Side-chain chemistry at a nanobody interface with an EthD domain-containing protein

A binding site that mixes hydrocarbon with charge poses a double problem: a binder has to cover the nonpolar groups closely while replacing the water it strips from the polar ones. The target here, an EthD domain-containing protein from Alphaproteobacteria, offered such a site, largely helical, with alanines, leucines and aromatic rings among acidic and basic side chains.

Target sequence: MPIRSVTLGLALCTISQAYAAPPVSTQNAPAAGPVTVEYYYRVRWGAMDEFLRLYRKNHEPILREMKKAGWITRIEERQPFTHMAGGQRWDIRVTIVYRDAESAVGAGGRYDEAALAVTQRLYPDGTALALEEAKRFSLIEEHWDVVVKPVSAD

Starting nanobody sequence: EVQLVESGGGVVQPGGSLRLSCAASGFTSRFDYEYWYRQAAGIERELIASIGNGGHAAYVDSVKGRFTISRDNSENTMYLQMNSLRAEDTGLYYCAKFQAKSIKEILFLGLDRFVWGQGTLVTVSS

Co-folded model of the target and the binder:
Amino acid sequence: MPIRSVTLGLALCTISQAYAAPPVSTQNAPAAGPVTVEYYYRVRWGAMDEFLRLYRKNHEPILREMKKAGWITRIEERQPFTHMAGGQRWDIRVTIVYRDAESAVGAGGRYDEAALAVTQRLYPDGTALALEEAKRFSLIEEHWDVVVKPVSAD
Amino acid sequence: EVQLVESGGGVVQPGGSLRLSCAASGFTSRFDYEYWYRQAAGIERELIASIGNGGHAAYVDSVKGRFTISRDNSENTMYLQMNSLRAEDTGLYYCAKFQAKSIKEILFLGLDRFVWGQGTLVTVSS
Repeated sequence: MPIRSVTLGLALCTISQAYAAPPVSTQNAPAAGPVTVEYYYRVRWGAMDEFLRLYRKNHEPILREMKKAGWITRIEERQPFTHMAGGQRWDIRVTIVYRDAESAVGAGGRYDEAALAVTQRLYPDGTALALEEAKRFSLIEEHWDVVVKPVSAD
Repeated sequence: EVQLVESGGGVVQPGGSLRLSCAASGFTSRFDYEYWYRQAAGIERELIASIGNGGHAAYVDSVKGRFTISRDNSENTMYLQMNSLRAEDTGLYYCAKFQAKSIKEILFLGLDRFVWGQGTLVTVSS
């Protein structure tokens, strides 16, 4: 799609293309492909509704934009349908498939720059966002993540 | 490594004012935000305010209009001006910094990235 001569702020494709994930090149690509990470949250007792409200307000929109831009290919959110007890309890699991390892576990790279730009666009008052996210973090009893892979049939 | 030191706590009568300081040293990142928390006896720490590098501030409803957070970037010091103090404001006041090297840590990983000061005591009583 051609972009009109405007290079700043007017053309939607110009802004989107500046933060879109670059195409994967097989000539120069490392051996690694998509990386799946499972993020687990154990939420303080009685705090799940507020956690989800803040998550959906302040976190999930960023993930959707990163998916739209190609950095994330799939997002799944799950809750236990039955009861879990003891130290292995988790209340929500978020599964994210990232396009590559740098996007999944890198720091300070292209994913982080794109995510920062998305965040600033969606939440121009970054300090208000930080306040509400700190509130959401206070509702977390424990949070952990696991990079996962399929079990090989062979 | 980031270190935070609070000062300025004390005893004040209801309706009075105090100004707290939080001096920071060490590494600063553009993902960093600074916060004031308070903790009354027997209660979990309560978030009260945040400030970004540009000096823009945000507050929880219970302190809006009474408390003002500000920052002196040349001295790497954050302040909390507390006016119209009430007995319910009594507690240990902490500054905190969310230390992150990746936005994923800000958005996905949670509270273990916070650096805390030791706290300064504010007592509002007759």

All structures and binding effects described here were predicted by computation, and none was measured. Each design was compared with its parent, the best variant up to that point. Residues were numbered sequentially along each chain, without an antibody numbering scheme. Every swap was in the nanobody, whose binding loops are called CDR1, CDR2 and CDR3.

1. The series opened with tyrosine 33 to glutamine in CDR1, where the tyrosine had rested against the target's Ala130. Predicted affinity fell. The variant could not be placed reliably on the target, so its contacts were unknown, but a flexible amide may have been a poor substitute for a flat ring.

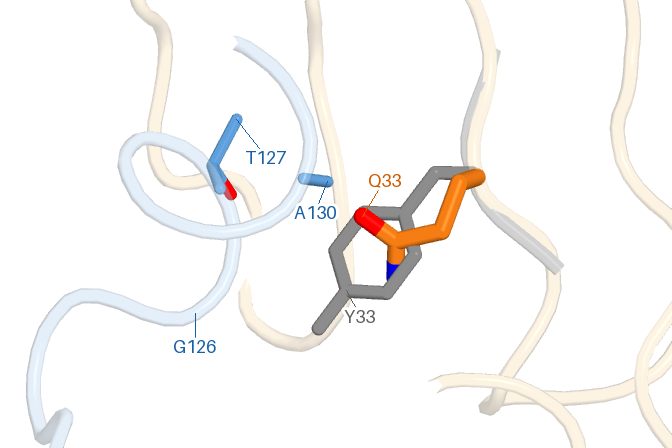
Tyrosine 33 (gray) to glutamine (orange), overlaid on the parent's pose, with target Gly126, Thr127 and Ala130 in blue. Here and below, any dashes link polar atoms that lie close in one sampled model; the text counts only contacts that most of the models share.

2. The swap of serine 102 to threonine altered a CDR3 residue that touched target Ala107 and hydrogen-bonded to Asp112. This design was a poorer predicted binder, with no dependable model of the complex. Threonine kept a hydroxyl, so its added methyl group was possibly hard to accommodate.

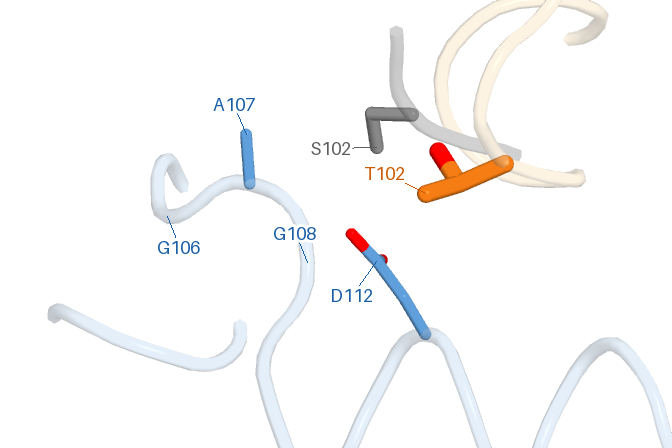
Serine 102 to threonine, with target Ala107 and Asp112.

3. In CDR2, tyrosine 59 to threonine removed a ring that only grazed target Leu131. The result was a predicted loss. The binding geometry was uncertain, and so slight an original contact did not explain the outcome.

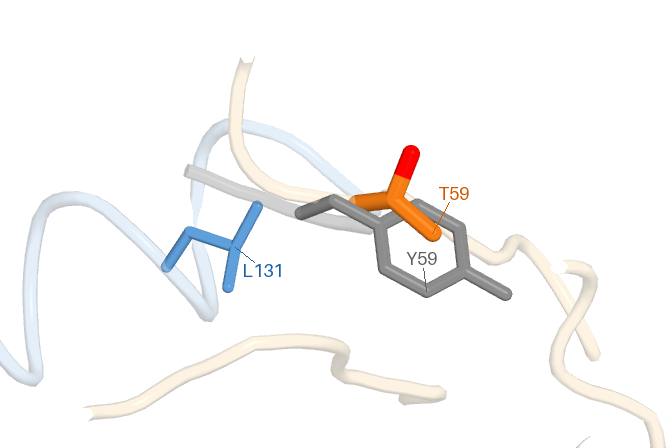
Tyrosine 59 to threonine, beside target Leu131.

4. Tyrosine 33 to leucine put an aliphatic group in place of the ring lying on target Ala130. Predicted affinity was lower, and no trustworthy pose emerged. Taken with the glutamine result, this suggested that nonpolar character alone was insufficient and that the shape or reach of tyrosine mattered.

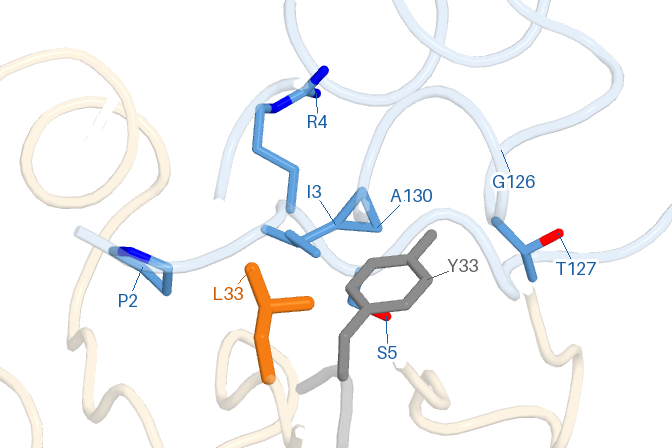
Tyrosine 33 to leucine, with target residues including Gly126, Thr127 and Ala130.

5. This design changed tyrosine 35 to serine in CDR1. The tyrosine had covered target Ala130 and Ala134 and hydrogen-bonded to the backbone of Ala130. Predicted affinity fell. The new contacts could not be established, but serine was probably too short to deliver its hydroxyl to the same place or to cover the alanines.

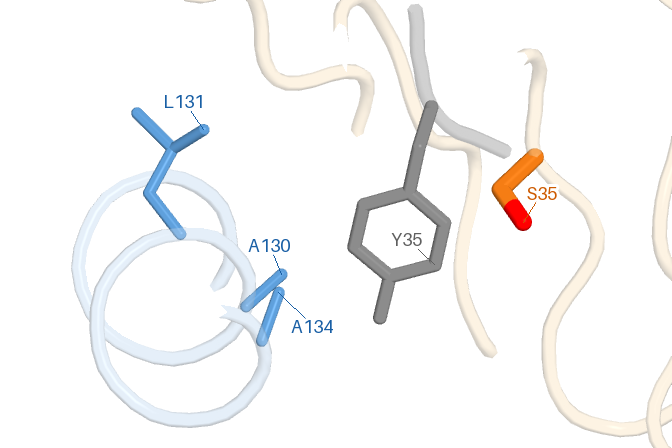
Tyrosine 35 to serine, with target Ala130, Leu131 and Ala134.

6. Phenylalanine 108 to valine changed a CDR3 residue that lay against target Tyr39 and made a backbone hydrogen bond to His143. The variant was a poorer predicted binder, and its placement was unresolved. A short, branched side chain presumably could not reproduce the packing between aromatic residues.

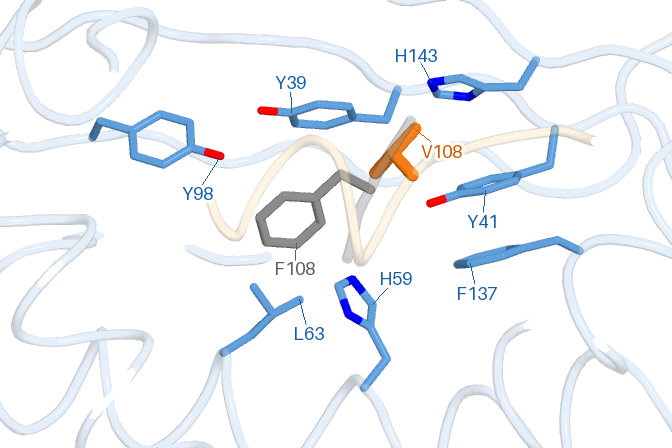
Phenylalanine 108 to valine, with target residues including Tyr39, His59 and His143.

7. Tyrosine 33 to glutamate introduced a negative charge where the ring had met target Ala130. A predicted loss followed, without a reliable structure. An alanine methyl group offers a carboxylate nothing in exchange for lost water, which may have added to the cost of removing the ring.

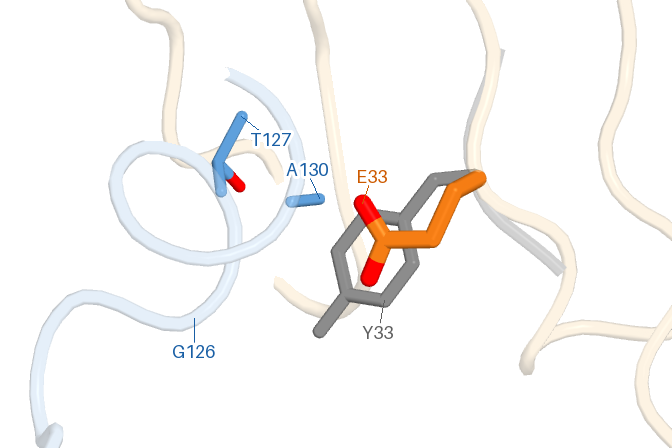
Tyrosine 33 to glutamate, overlaid on the parent's pose, with target Gly126, Thr127 and Ala130.

8. In CDR3, leucine 107 to threonine replaced a side chain that leaned on target His59. Predicted affinity was lower, so the starting sequence remained the parent. The complex was too uncertain to read, though the smaller, more polar threonine plausibly offered less packing surface.

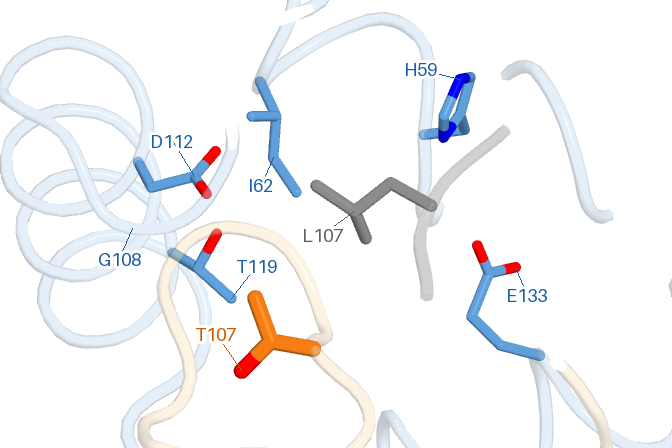
Leucine 107 to threonine, overlaid on the parent's pose, with target residues including His59 and Ile62.

9. Leucine 109 to glycine deleted a CDR3 side chain that merely brushed target His143. Predicted affinity rose sharply, and this design became the parent. Gly109 made only glancing contact with target Phe137, Ile140 and His143, so its own packing did not explain the gain. Glycine takes little room and permits backbone angles unfavorable for other residues, and either property might have let the loop settle better.

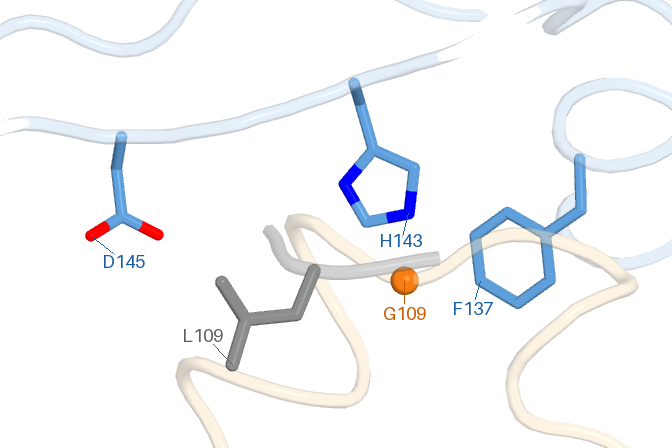
Leucine 109 to glycine, with target Phe137, His143 and Asp145.

10. With Gly109 in place, leucine 111 to proline changed a CDR3 residue that contacted target Phe137 and Ser138. The swap brought a predicted loss and was not kept. Proline lay against target Ile140 instead. Elsewhere, binder Tyr33 gained a hydrogen bond to the backbone of target Gly126, while binder Ser102 lost its bond to target Asp112. In this parent, the exchange apparently cost more than it returned.

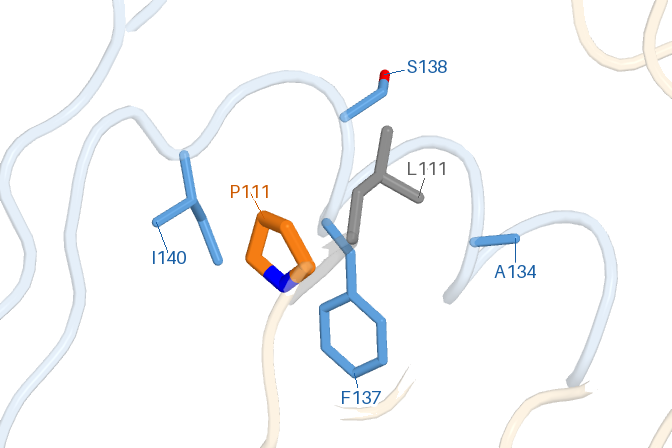
Leucine 111 to proline, with target Phe137, Ser138 and Ile140.

11. Tyrosine 33 to alanine cut back a side chain that, in this parent, spanned target Gly126 and Ala130. The design was a poorer predicted binder. Ala33 scarcely reached Ala130, suggesting that where the target's residues were so small, the binder had to supply the bulk.

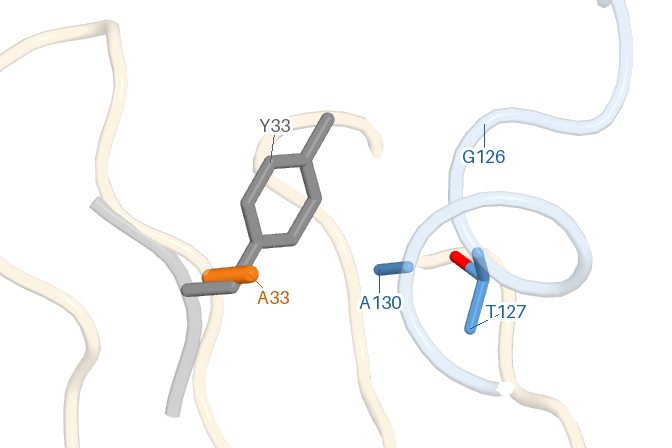
Tyrosine 33 to alanine, with target Gly126, Thr127 and Ala130.

12. Tyrosine 33 to glutamate recurred in the Gly109 parent, replacing the ring over target Gly126 and Ala130. Predicted affinity was far lower. Glutamate still met Ala130 but no longer covered Gly126. Holding a charge against this uncharged patch without a salt bridge was a likely penalty.

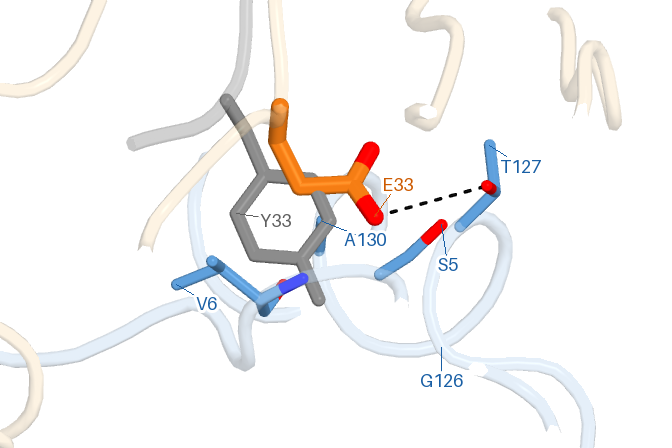
Tyrosine 33 to glutamate, with target residues including Gly126, Thr127 and Ala130.

13. Isoleucine 106 to phenylalanine enlarged a CDR3 residue that had only skimmed target Phe137. Predicted affinity was higher, and the swap was carried forward with Gly109. The ring settled against target Leu129 and Ala130, probably burying nonpolar surface that isoleucine had missed. Other contacts shifted too: binder Ile103 reached target Thr119 and binder Val60 reached target Leu131, while the losses included the hydrogen bond from binder Ser102 to target Asp112.

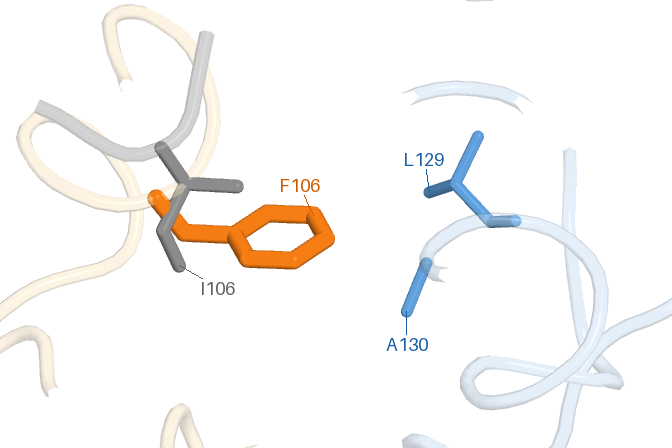
Isoleucine 106 to phenylalanine, with target Leu129 and Ala130.

14. The next swap was leucine 107 to proline. In this parent, the leucine touched target Ile62 and its backbone hydrogen-bonded to target His59. Predicted affinity fell. Proline rested on His59 and made a backbone hydrogen bond to target Arg136, but the leucine's interactions were gone. Proline lacks an amide hydrogen and, like threonine, lacks leucine's reach, which may have outweighed gains elsewhere, such as a salt bridge from binder Arg30 to target Glu113.

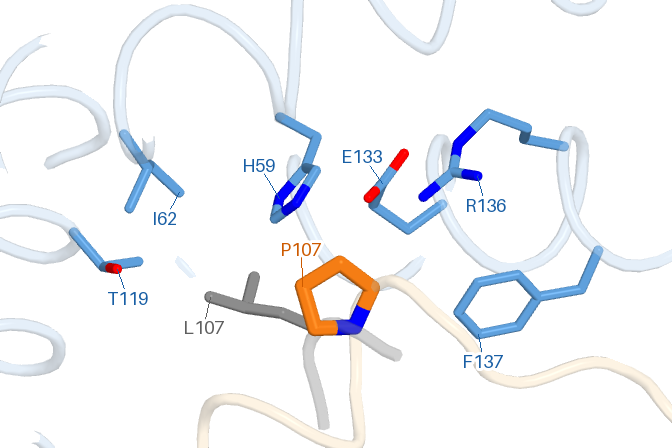
Leucine 107 to proline, with target residues including His59, Ile62 and Arg136.

15. Isoleucine 103 to arginine altered a CDR3 residue nestled among Asp112, Ala115, Leu116 and Thr119 on one face of a target helix. The predicted loss was large. Arginine made only faint contact with Asp112 and Leu116 and formed no salt bridge, and binder Phe106 lost its contact with target Leu129. A nearby opposite charge seemingly could not compensate for the loss of compact nonpolar packing.

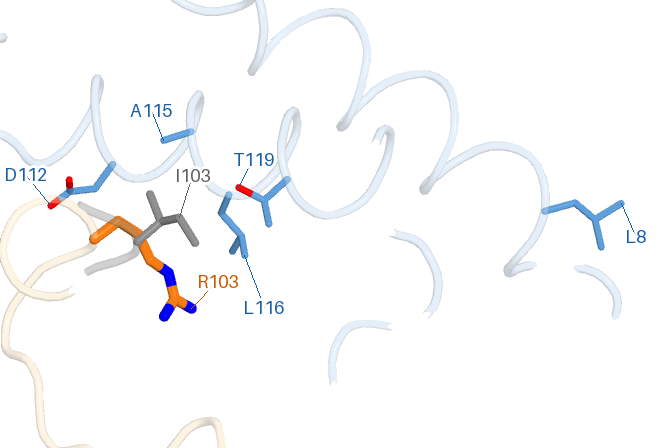
Isoleucine 103 to arginine, with target Asp112, Ala115, Leu116 and Thr119.

16. Leucine 111 to proline returned in the parent carrying Phe106, where the leucine still contacted target Phe137 and Ser138. This design was a better predicted binder and became the parent. Proline again met target Ile140. Binder Phe98 gained contact with target Phe137, and binder Tyr35 gained a hydrogen bond to the backbone of target Ala130, although some other contacts lapsed. Only residue 106 distinguished this design from design 10, so the effect of proline depended on that position. Perhaps its rigid backbone suited the loop as arranged around Phe106.

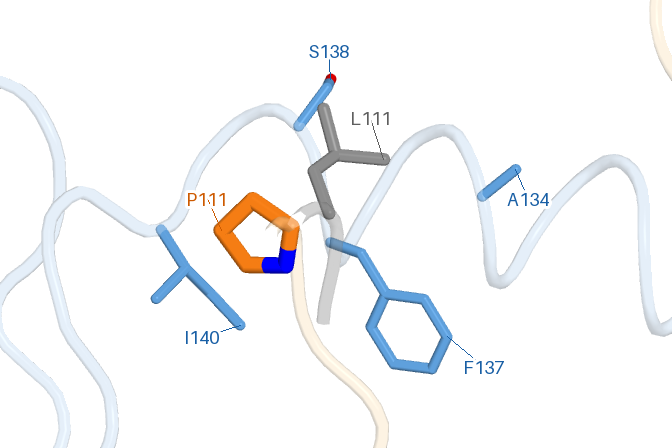
Leucine 111 to proline, with target Ala134, Phe137, Ser138 and Ile140.

17. Histidine 56 to serine shortened a CDR2 residue that lay against target Asp125 and Thr127, hydrogen-bonding to the former and, through its backbone, to the latter. Predicted affinity was essentially unchanged, and the parent was retained. Serine kept the backbone bond and added another hydrogen bond to Thr127, which may have offset the lost interactions.

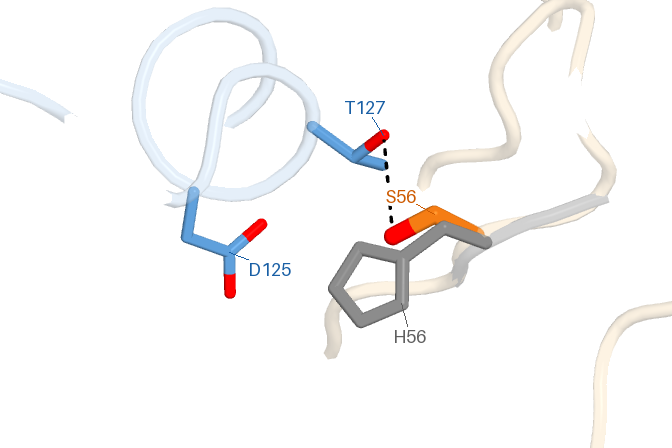
Histidine 56 to serine, with target Asp125 and Thr127.

18. Isoleucine 103 to phenylalanine placed a ring where the branched chain had fitted against target Asp112, Ala115, Leu116 and Thr119. Predicted affinity fell steeply, and isoleucine stayed. Phenylalanine kept those partners and added a backbone hydrogen bond to Asp112, so its own contacts did not explain the loss. However, binder Lys104 lost its hydrogen bond to the backbone of target Gly106, and binder Phe106 left target Leu129, as it had with arginine. The extra bulk may have displaced the neighboring loop.

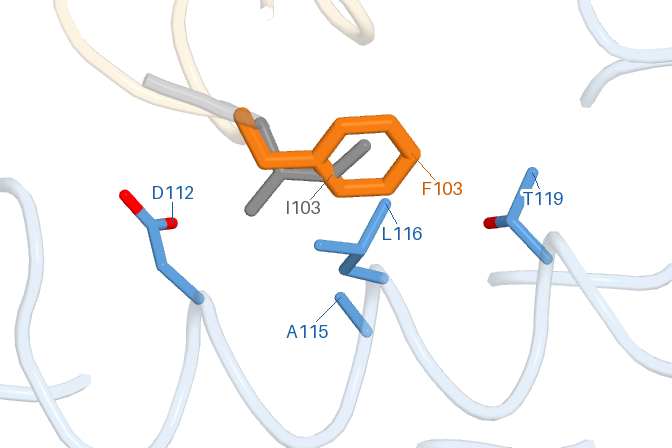
Isoleucine 103 to phenylalanine, with target Asp112, Ala115, Leu116 and Thr119.

The best of the series was design 16, which combined isoleucine 106 to phenylalanine, leucine 109 to glycine and leucine 111 to proline, all in CDR3. It was a far better predicted binder than the start, and its interface was modelled with confidence.

Final nanobody sequence: EVQLVESGGGVVQPGGSLRLSCAASGFTSRFDYEYWYRQAAGIERELIASIGNGGHAAYVDSVKGRFTISRDNSENTMYLQMNSLRAEDTGLYYCAKFQAKSIKEFLFGGPDRFVWGQGTLVTVSS

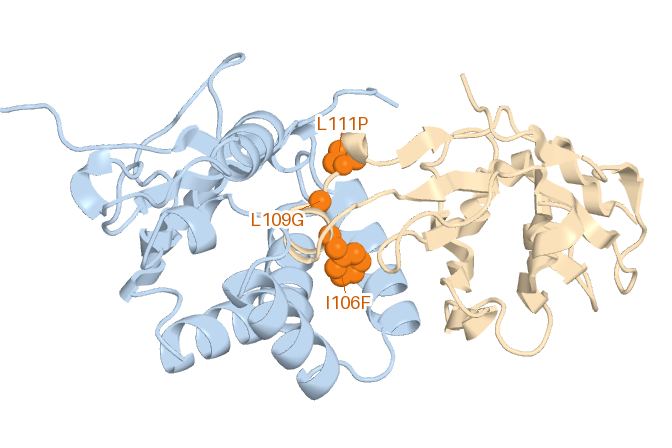
The whole final complex, with the target pale blue, the binder pale orange and side chains that differ from the start as orange spheres.

The predictions favored a binder that covered this target with side chains of closely matched shape. In CDR1, that meant Tyr33 and Tyr35 over the target's small Gly126, Ala130 and Ala134. In CDR3, it meant a compact, branched Ile103 against the helix bearing target Leu116, an aromatic Phe106 on target Leu129 and Ala130, an aliphatic Leu107 by target Ile62, and an aromatic Phe108 against target Tyr39 and His59. Glycine was preferred to leucine at 109, and proline at 111 only alongside Phe106. Position 56 accepted either histidine or serine as a hydrogen-bonding residue. Salt bridges joined binder Lys104 to target Asp112 and binder Glu44 to target Arg44, though neither binder residue was varied.

The predictions disfavored smaller replacements for the tyrosines at 33, 35 and 59 or for Phe108, as well as threonine at 102 and threonine or proline at 107. Above all, they argued against a negative charge at 33 and against a bulkier residue, whether charged or aromatic, at 103.